Interviewer: The target is a DUF2283 domain-containing protein from Planctomycetaceae.

Target sequence: MKFVRYNDQVAVIVKSGQELLAENPGSDLDNHLGLWFGEVNEAGRPIVYTIPEEHVDAAETVSPIYQH

Starting nanobody, numbered sequentially: QVQLVESGGGSVQAGGSLRLSCAASGNISDFFLVGWFRQAPGKEREGVAALFVAVGIPYYADSVKGRFTVSLDNAKNTVYLQMNSLKPEDTALYYCAAVKSFPSGDVFSYDGYDYWGQGTQVTVSA

Here is the predicted structure of the unmutated complex.
């Protein structure tokens, strides 16, 4: 699990630029990330924001998910 | 291969409480999402509660909000479902499920889970 910081908020990288481009053919999203800030809508679907990769900083956290 | 084993089911009167356990044979922290589902006879399997393991964020079906609590004990490699104020409508076979990847759909879509336990029966009498 990879974490980043955007505007002083920690988020999880849940989609790569390649995945975003595949989901949005013809877009220029290969330099973007899908970020999850822990929000889920009323239907139970996680809310993912598309953020330019250059706008995030690395965040390091001790997480059980990184234990493979 | 990781295996999930539920326990803690049983029979109680309405208003009672039960705590279900979902023990993993592997490292439960390898999962992104752990969910509790239930299926009553003649009904479709439905999501009850889910826990995003890495961040500790729970989600609940509307029918159980305020009554059920999902939690993680990393030291015991176990996810719990605390069920309070039980109603006869809660009678079902309860399943623990998990997935290592971020869900592409809603957290209660059972198709989004790769690992399943065999289930534990909960029976709530009037």

Designer: Every structure and binding outcome here is a computed prediction, not a measurement.

Interviewer: The first candidate changes the binder's aspartate 30 to asparagine, phenylalanine 52 to tyrosine, tyrosine 59 to glycine and serine 104 to asparagine. Is that a downgrade?

Designer: The starting design has no reliable pose, so the old contacts are unknown. Yes, a predicted downgrade. The candidate also lacks a pose, leaving the cause unclear.

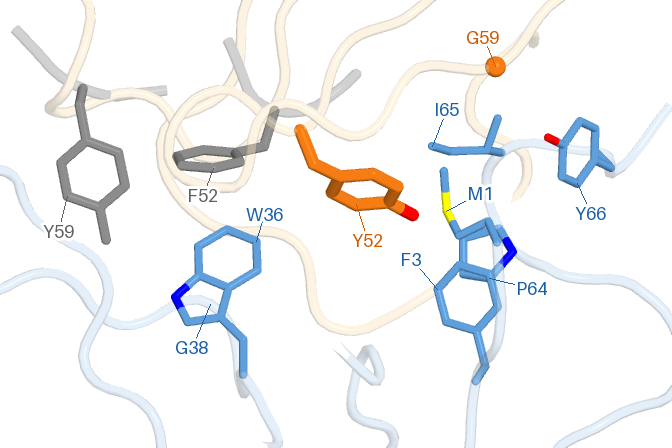
Phenylalanine 52 to tyrosine and tyrosine 59 to glycine near target Met1, Trp36 and Gly38, with old side chains gray, new ones orange and target residues blue. Throughout, dashed lines are the polar contacts of just the one model drawn; the text counts only contacts that most of the models share.

Interviewer: Take serine 29 to phenylalanine, aspartate 30 to tyrosine and phenylalanine 32 to tryptophan in CDR1, plus phenylalanine 102 to methionine in CDR3. Which way does affinity move?

Designer: Their original contacts are likewise unknown. Downward; predicted affinity drops. Extra aromatic bulk produces no dependable pose, and no single replacement can be blamed.

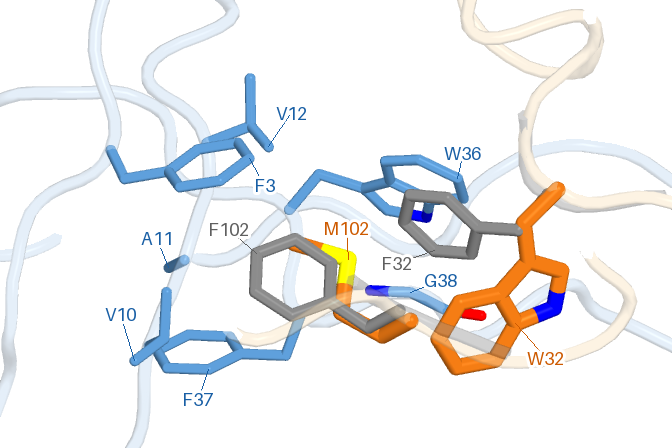
Phenylalanine 102 to methionine and phenylalanine 32 to tryptophan near target Phe3, Val12 and Trp36, with the old binder laid onto the new pose.

Interviewer: Is tyrosine 59 to leucine alone, in CDR2, enhancing or reducing?

Designer: Tyr59 has no established partner. It is expected to reduce affinity. Leucine gives up the ring and hydroxyl, but without a trustworthy pose I cannot say which matters.

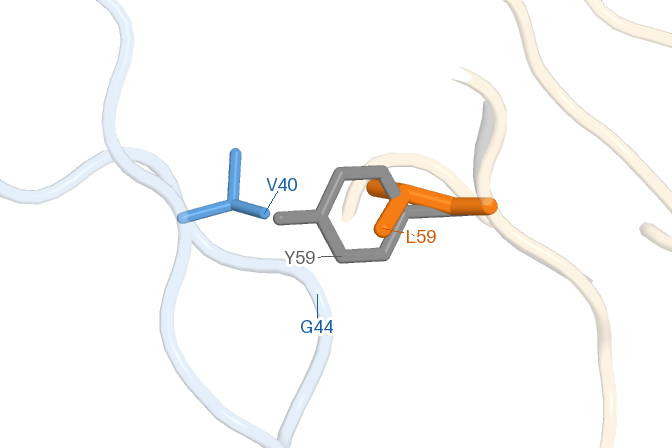
Tyrosine 59 to leucine near target Val40 and Gly44, with the old binder laid onto the new pose.

Interviewer: Is binding better after phenylalanine 52 to methionine?

Designer: This CDR2 ring has no assignable contacts either. No, predicted binding is worse. The flexible methionine leaves the placement uncertain, so contacts offer no explanation.

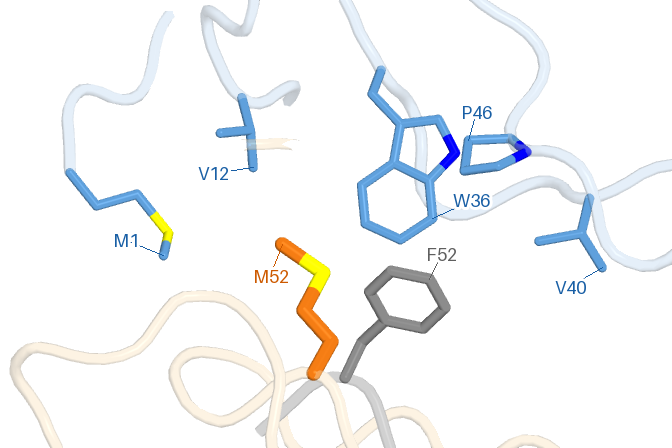
Phenylalanine 52 to methionine near target Met1, Val12 and Trp36.

Interviewer: Should valine 55 to phenylalanine, also in CDR2, count as a downgrade?

Designer: What Val55 touches is unknown. No, it is a predicted upgrade and becomes the incumbent. A credible pose appears, with Phe55 against the target's Phe3, Val10, Ala11, Val12, Trp36, Phe37 and Gly38. A broad ring probably covers this hydrophobic strand surface better than the short valine can.

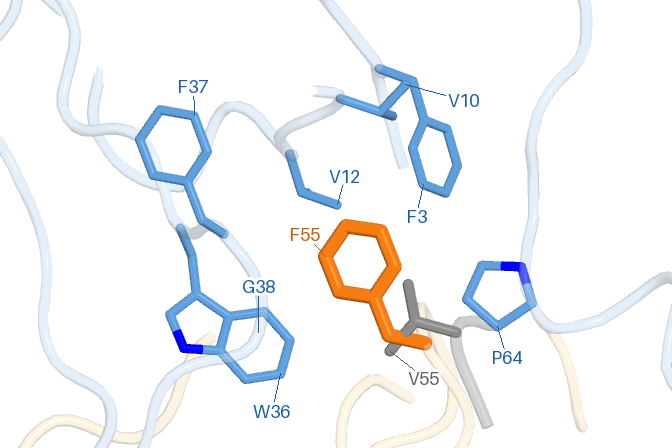
Valine 55 to phenylalanine near target Phe3, Val10, Val12 and Trp36.

Interviewer: In which direction does serine 104 to isoleucine shift affinity?

Designer: Ser104, in CDR3, grazes the target's Arg45. Neither direction; predicted affinity is about unchanged, so the incumbent stays. Ile104 hydrogen-bonds to Arg45 through its backbone, while the binder's Asp106 loses its salt bridge to that arginine. The two may cancel.

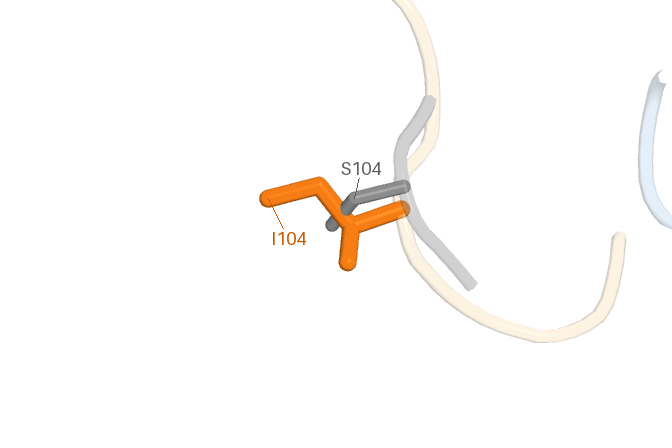
Serine 104 to isoleucine, with no target residue close enough to draw.

Interviewer: Would valine 53 to proline enhance or reduce affinity?

Designer: Val53 rests against the target's Met1. The expectation is reduced affinity. The pose becomes unreliable, perhaps because proline restricts the CDR2 backbone that presents Phe55.

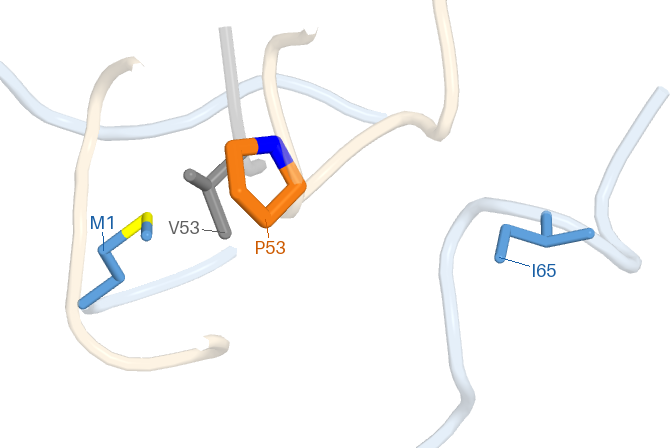
Valine 53 to proline near target Met1 and Ile65.

Interviewer: Consider phenylalanine 55 to asparagine, phenylalanine 102 to glycine, glycine 105 to serine and aspartate 106 to tyrosine. Better or not?

Designer: Phe55 covers its hydrophobic patch, and Phe102 lies against the target's Val14, Trp36, Pro46 and Val48. Gly105 brushes Arg45, with which Asp106 pairs. Predicted binding is far worse. No clear pose survives. Removing both rings plausibly strips away much of the hydrophobic contact, though the replacements cannot be separated.

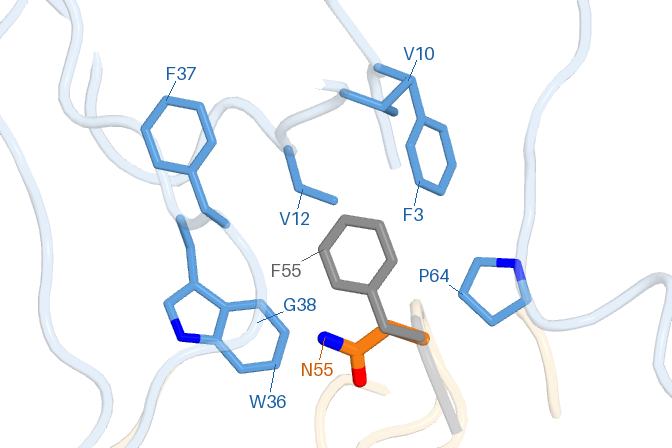
Phenylalanine 55 to asparagine near target Phe3, Val10 and Trp36, with the candidate laid onto the earlier pose.

Interviewer: Is phenylalanine 31 to tryptophan a step down from the incumbent?

Designer: Phe31, in CDR1, only skims the target's Met1. No, the prediction is essentially a lateral move, and it is not kept. Trp31 skims Met1 too, suggesting a peripheral position. The binder's Ala54 and Ile57 gain packing on target Phe3 and Gly38 respectively, without evident benefit.

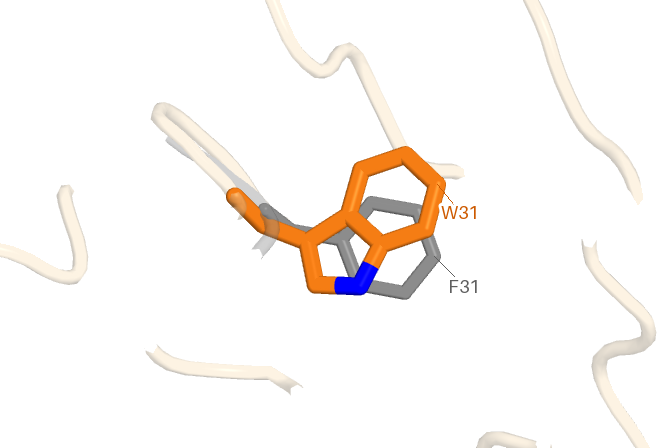
Phenylalanine 31 to tryptophan, with no target residue near enough to show.

Interviewer: Where does affinity go with phenylalanine 31 to tyrosine, glycine 56 to serine, isoleucine 57 to tyrosine and phenylalanine 102 to lysine?

Designer: Phe31 skims Met1, Gly56 has no steady partner, Ile57 grazes the target's Trp36 and Gly38, and Phe102 covers the patch around Val14. Predicted affinity falls steeply. The pose is no longer dependable. A charged lysine on that greasy patch is my main suspect, but it is not tested alone.

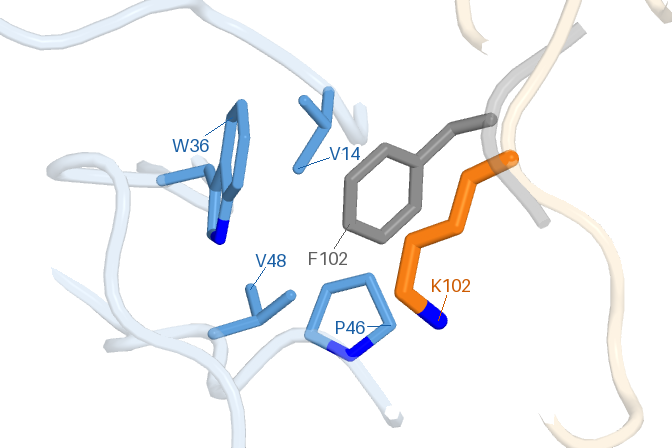
Phenylalanine 102 to lysine near target Val14, Trp36, Pro46 and Val48, with the candidate laid onto the earlier pose.

Interviewer: Is aspartate 106 to serine expected to enhance or reduce affinity?

Designer: Asp106 makes the CDR3 salt bridge to the target's Arg45. It is expected to enhance affinity greatly, and becomes the incumbent. Ser106 hydrogen-bonds to the backbone of target Ala43 and sits against Gly44. The pose shifts: the binder's Phe52 trades Val40 and Pro46 for Val12 and Gly38, Ala54 gains Phe3, and Phe32 leaves Val14. A small, neutral side chain may let the loops settle into a fit worth more than the salt bridge.

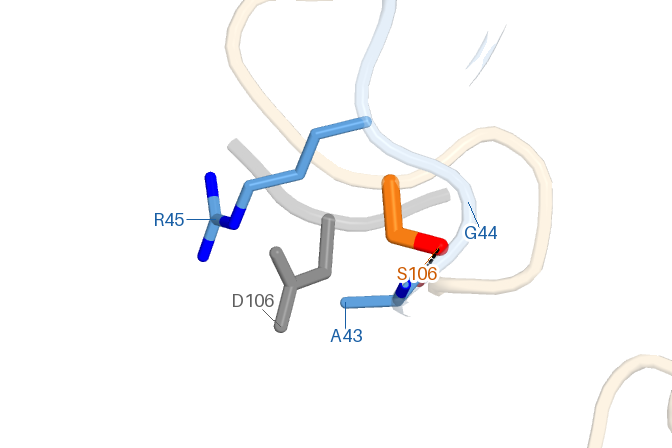
Aspartate 106 to serine near target Ala43, Gly44 and Arg45.

Interviewer: Does binding improve with leucine 33 to phenylalanine, serine 104 to aspartate, glycine 105 to isoleucine and aspartate 114 to serine?

Designer: Leu33 and Asp114 have no steady contacts. Ser104 grazes the target's Arg45, and Gly105 grazes Gly44 through Pro46. Yes, predicted binding is better, and all four carry forward. Phe33 meets target Trp36, while Asp104 forms salt bridges with Lys15 and Arg45 and a backbone hydrogen bond to Arg45. Ile105 still only grazes, and Ser114 stays clear. The new ring and charge pairing may outweigh Asp104's closeness to the negative Glu23, and the loss of Phe52's contact with Gly38 and Phe55's with Ala11. No replacement is isolated, though.

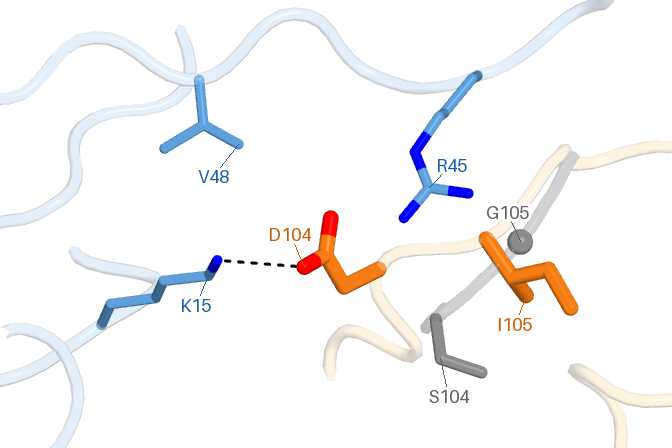
Serine 104 to aspartate and glycine 105 to isoleucine near target Lys15, Arg45 and Val48.

Interviewer: Are phenylalanine 33 to histidine, phenylalanine 55 to isoleucine, glycine 56 to arginine and phenylalanine 108 to glutamate together a downgrade?

Designer: Phe33 contacts the target's Trp36, Phe55 now covers Phe3, Val10 and Val62, and Phe108 lies on Gly44. Gly56 has no regular partner. Yes, a large predicted downgrade. No convincing pose remains, probably because several packing phenylalanines go at once.

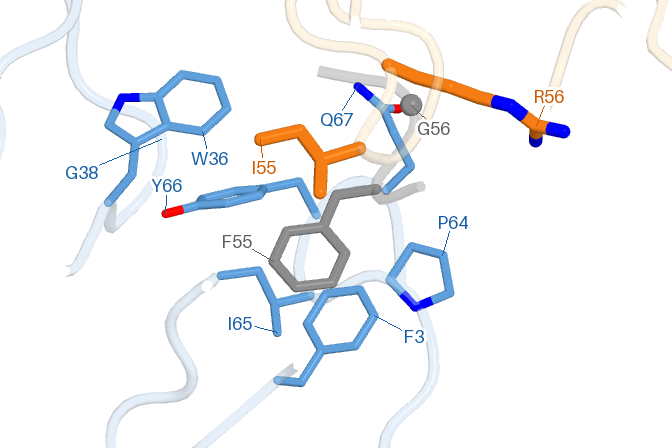
Phenylalanine 55 to isoleucine and glycine 56 to arginine near target Phe3, Trp36 and Gly38.

Interviewer: How does isoleucine 57 to lysine shift affinity?

Designer: Ile57, in CDR2, lightly contacts the target's Gly38. Predicted affinity hardly moves, and the incumbent stands. Lys57 hydrogen-bonds to the Gly38 backbone and pairs with Glu39, but Phe55 loses Val62. Such polar contacts may gain little over those with water.

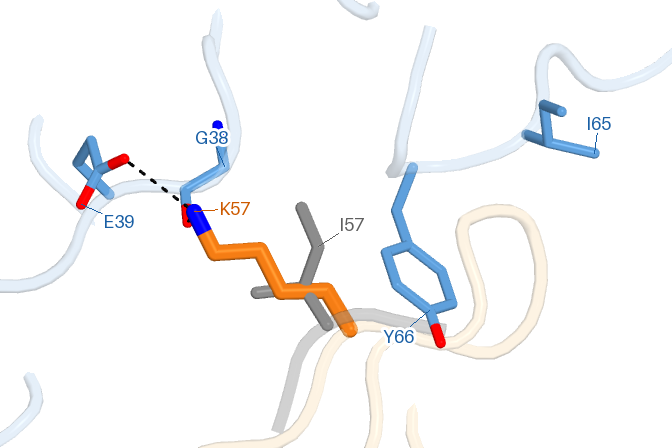
Isoleucine 57 to lysine near target Gly38 and Glu39.

Interviewer: Is phenylalanine 108 to tyrosine enhancing or reducing?

Designer: Phe108, in CDR3, leans on the target's Gly44. It is expected to be neither, so phenylalanine stays. Tyr108 keeps that contact and reaches Ala43, suggesting that either ring serves.

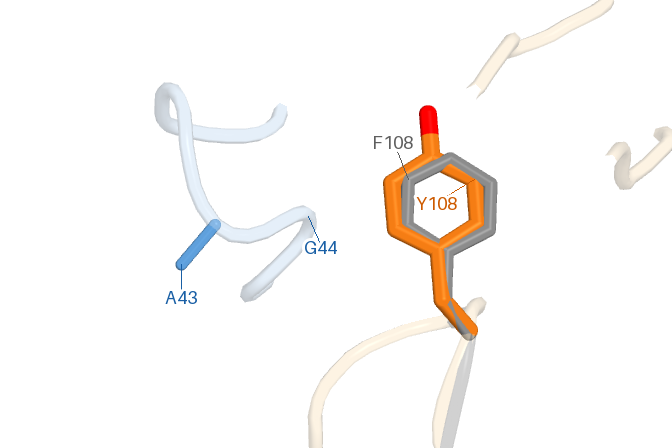
Phenylalanine 108 to tyrosine near target Ala43 and Gly44.

Interviewer: Is binding better after alanine 54 to valine, phenylalanine 55 to lysine, glycine 56 to proline and serine 106 to tryptophan?

Designer: Ala54 touches the target's Met1, Phe55 covers Phe3, Val10 and Val62, Gly56 is free, and Ser106 bonds to Ala43. No, it is predicted to be much worse. Val54 adds Phe3, Pro56 stays free, and Trp106 keeps the bond and rests on Gly44. But Lys55 offers only a hydrogen bond to the Val10 backbone, Tyr59 loses packing on Gly38, and Val107 and Phe108 lose theirs on Gly44. The missing ring and a crowded CDR3 could both contribute.

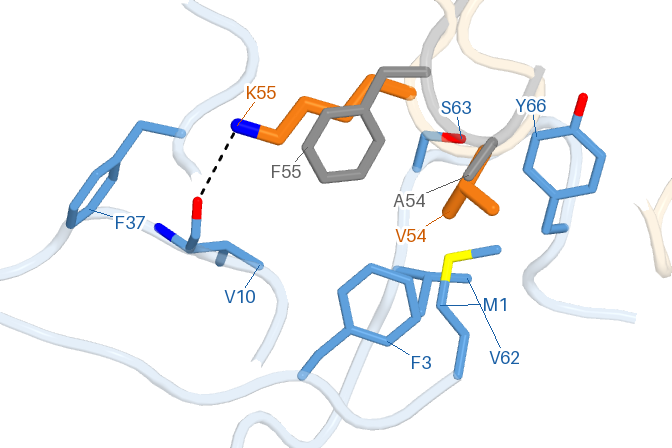
Phenylalanine 55 to lysine and alanine 54 to valine near target Met1, Phe3, Val10 and Val62.

Interviewer: Should proline 58 to alanine be considered a downgrade?

Designer: Pro58, in CDR2, makes no lasting target contact. No, it is predicted to be about level, and is not adopted. Ala58 makes none either, so proline's rigidity seems dispensable here.

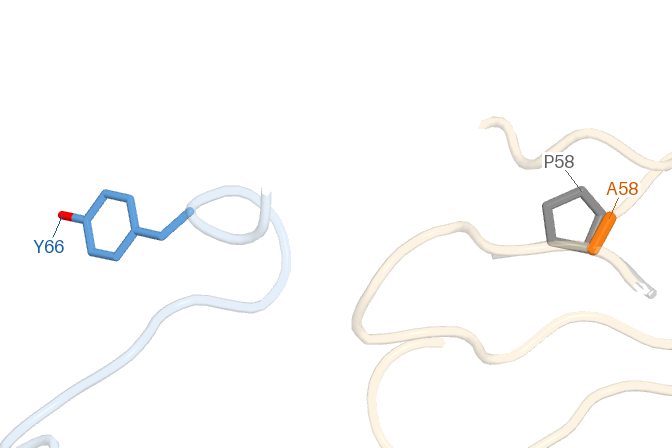
Proline 58 to alanine near target Tyr66.

Interviewer: Which design is best overall?

Designer: The one combining Phe33, Phe55, Asp104, Ile105, Ser106 and Ser114. It has a confident modelled interface and is predicted to bind far better than the start.

Its sequence is: QVQLVESGGGSVQAGGSLRLSCAASGNISDFFFVGWFRQAPGKEREGVAALFVAFGIPYYADSVKGRFTVSLDNAKNTVYLQMNSLKPEDTALYYCAAVKSFPDISVFSYDGYSYWGQGTQVTVSA

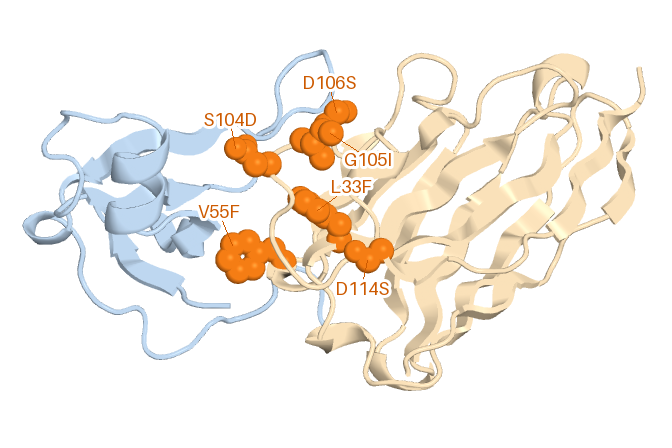
The final complex, with the target pale blue, the binder pale orange and side chains that differ from the start as orange spheres.

Interviewer: What does this target want from a binder?

Designer: The predictions favor aromatic rings over its hydrophobic strands. The binder's Phe55 covers target Phe3, Val10 and Val62. Phe32, Phe33, Phe52, Tyr59 and Phe102 gather around target Trp36, with Phe102 also reaching Val14, Pro46 and Val48.

Along the target's Ala43 to Arg45 loop, they favor a small, neutral serine at binder position 106, Val107 pairing its backbone with Gly44, and a ring at 108. An aspartate at 104 appears to suit target Lys15 and Arg45, though it arrives with other replacements.

They disfavor proline at 53, aspartate at 106, and combinations that strip the rings from 55 or 102. Extra contacts from 57 or 108 bring no predicted gain, so an added contact is not automatically an improvement.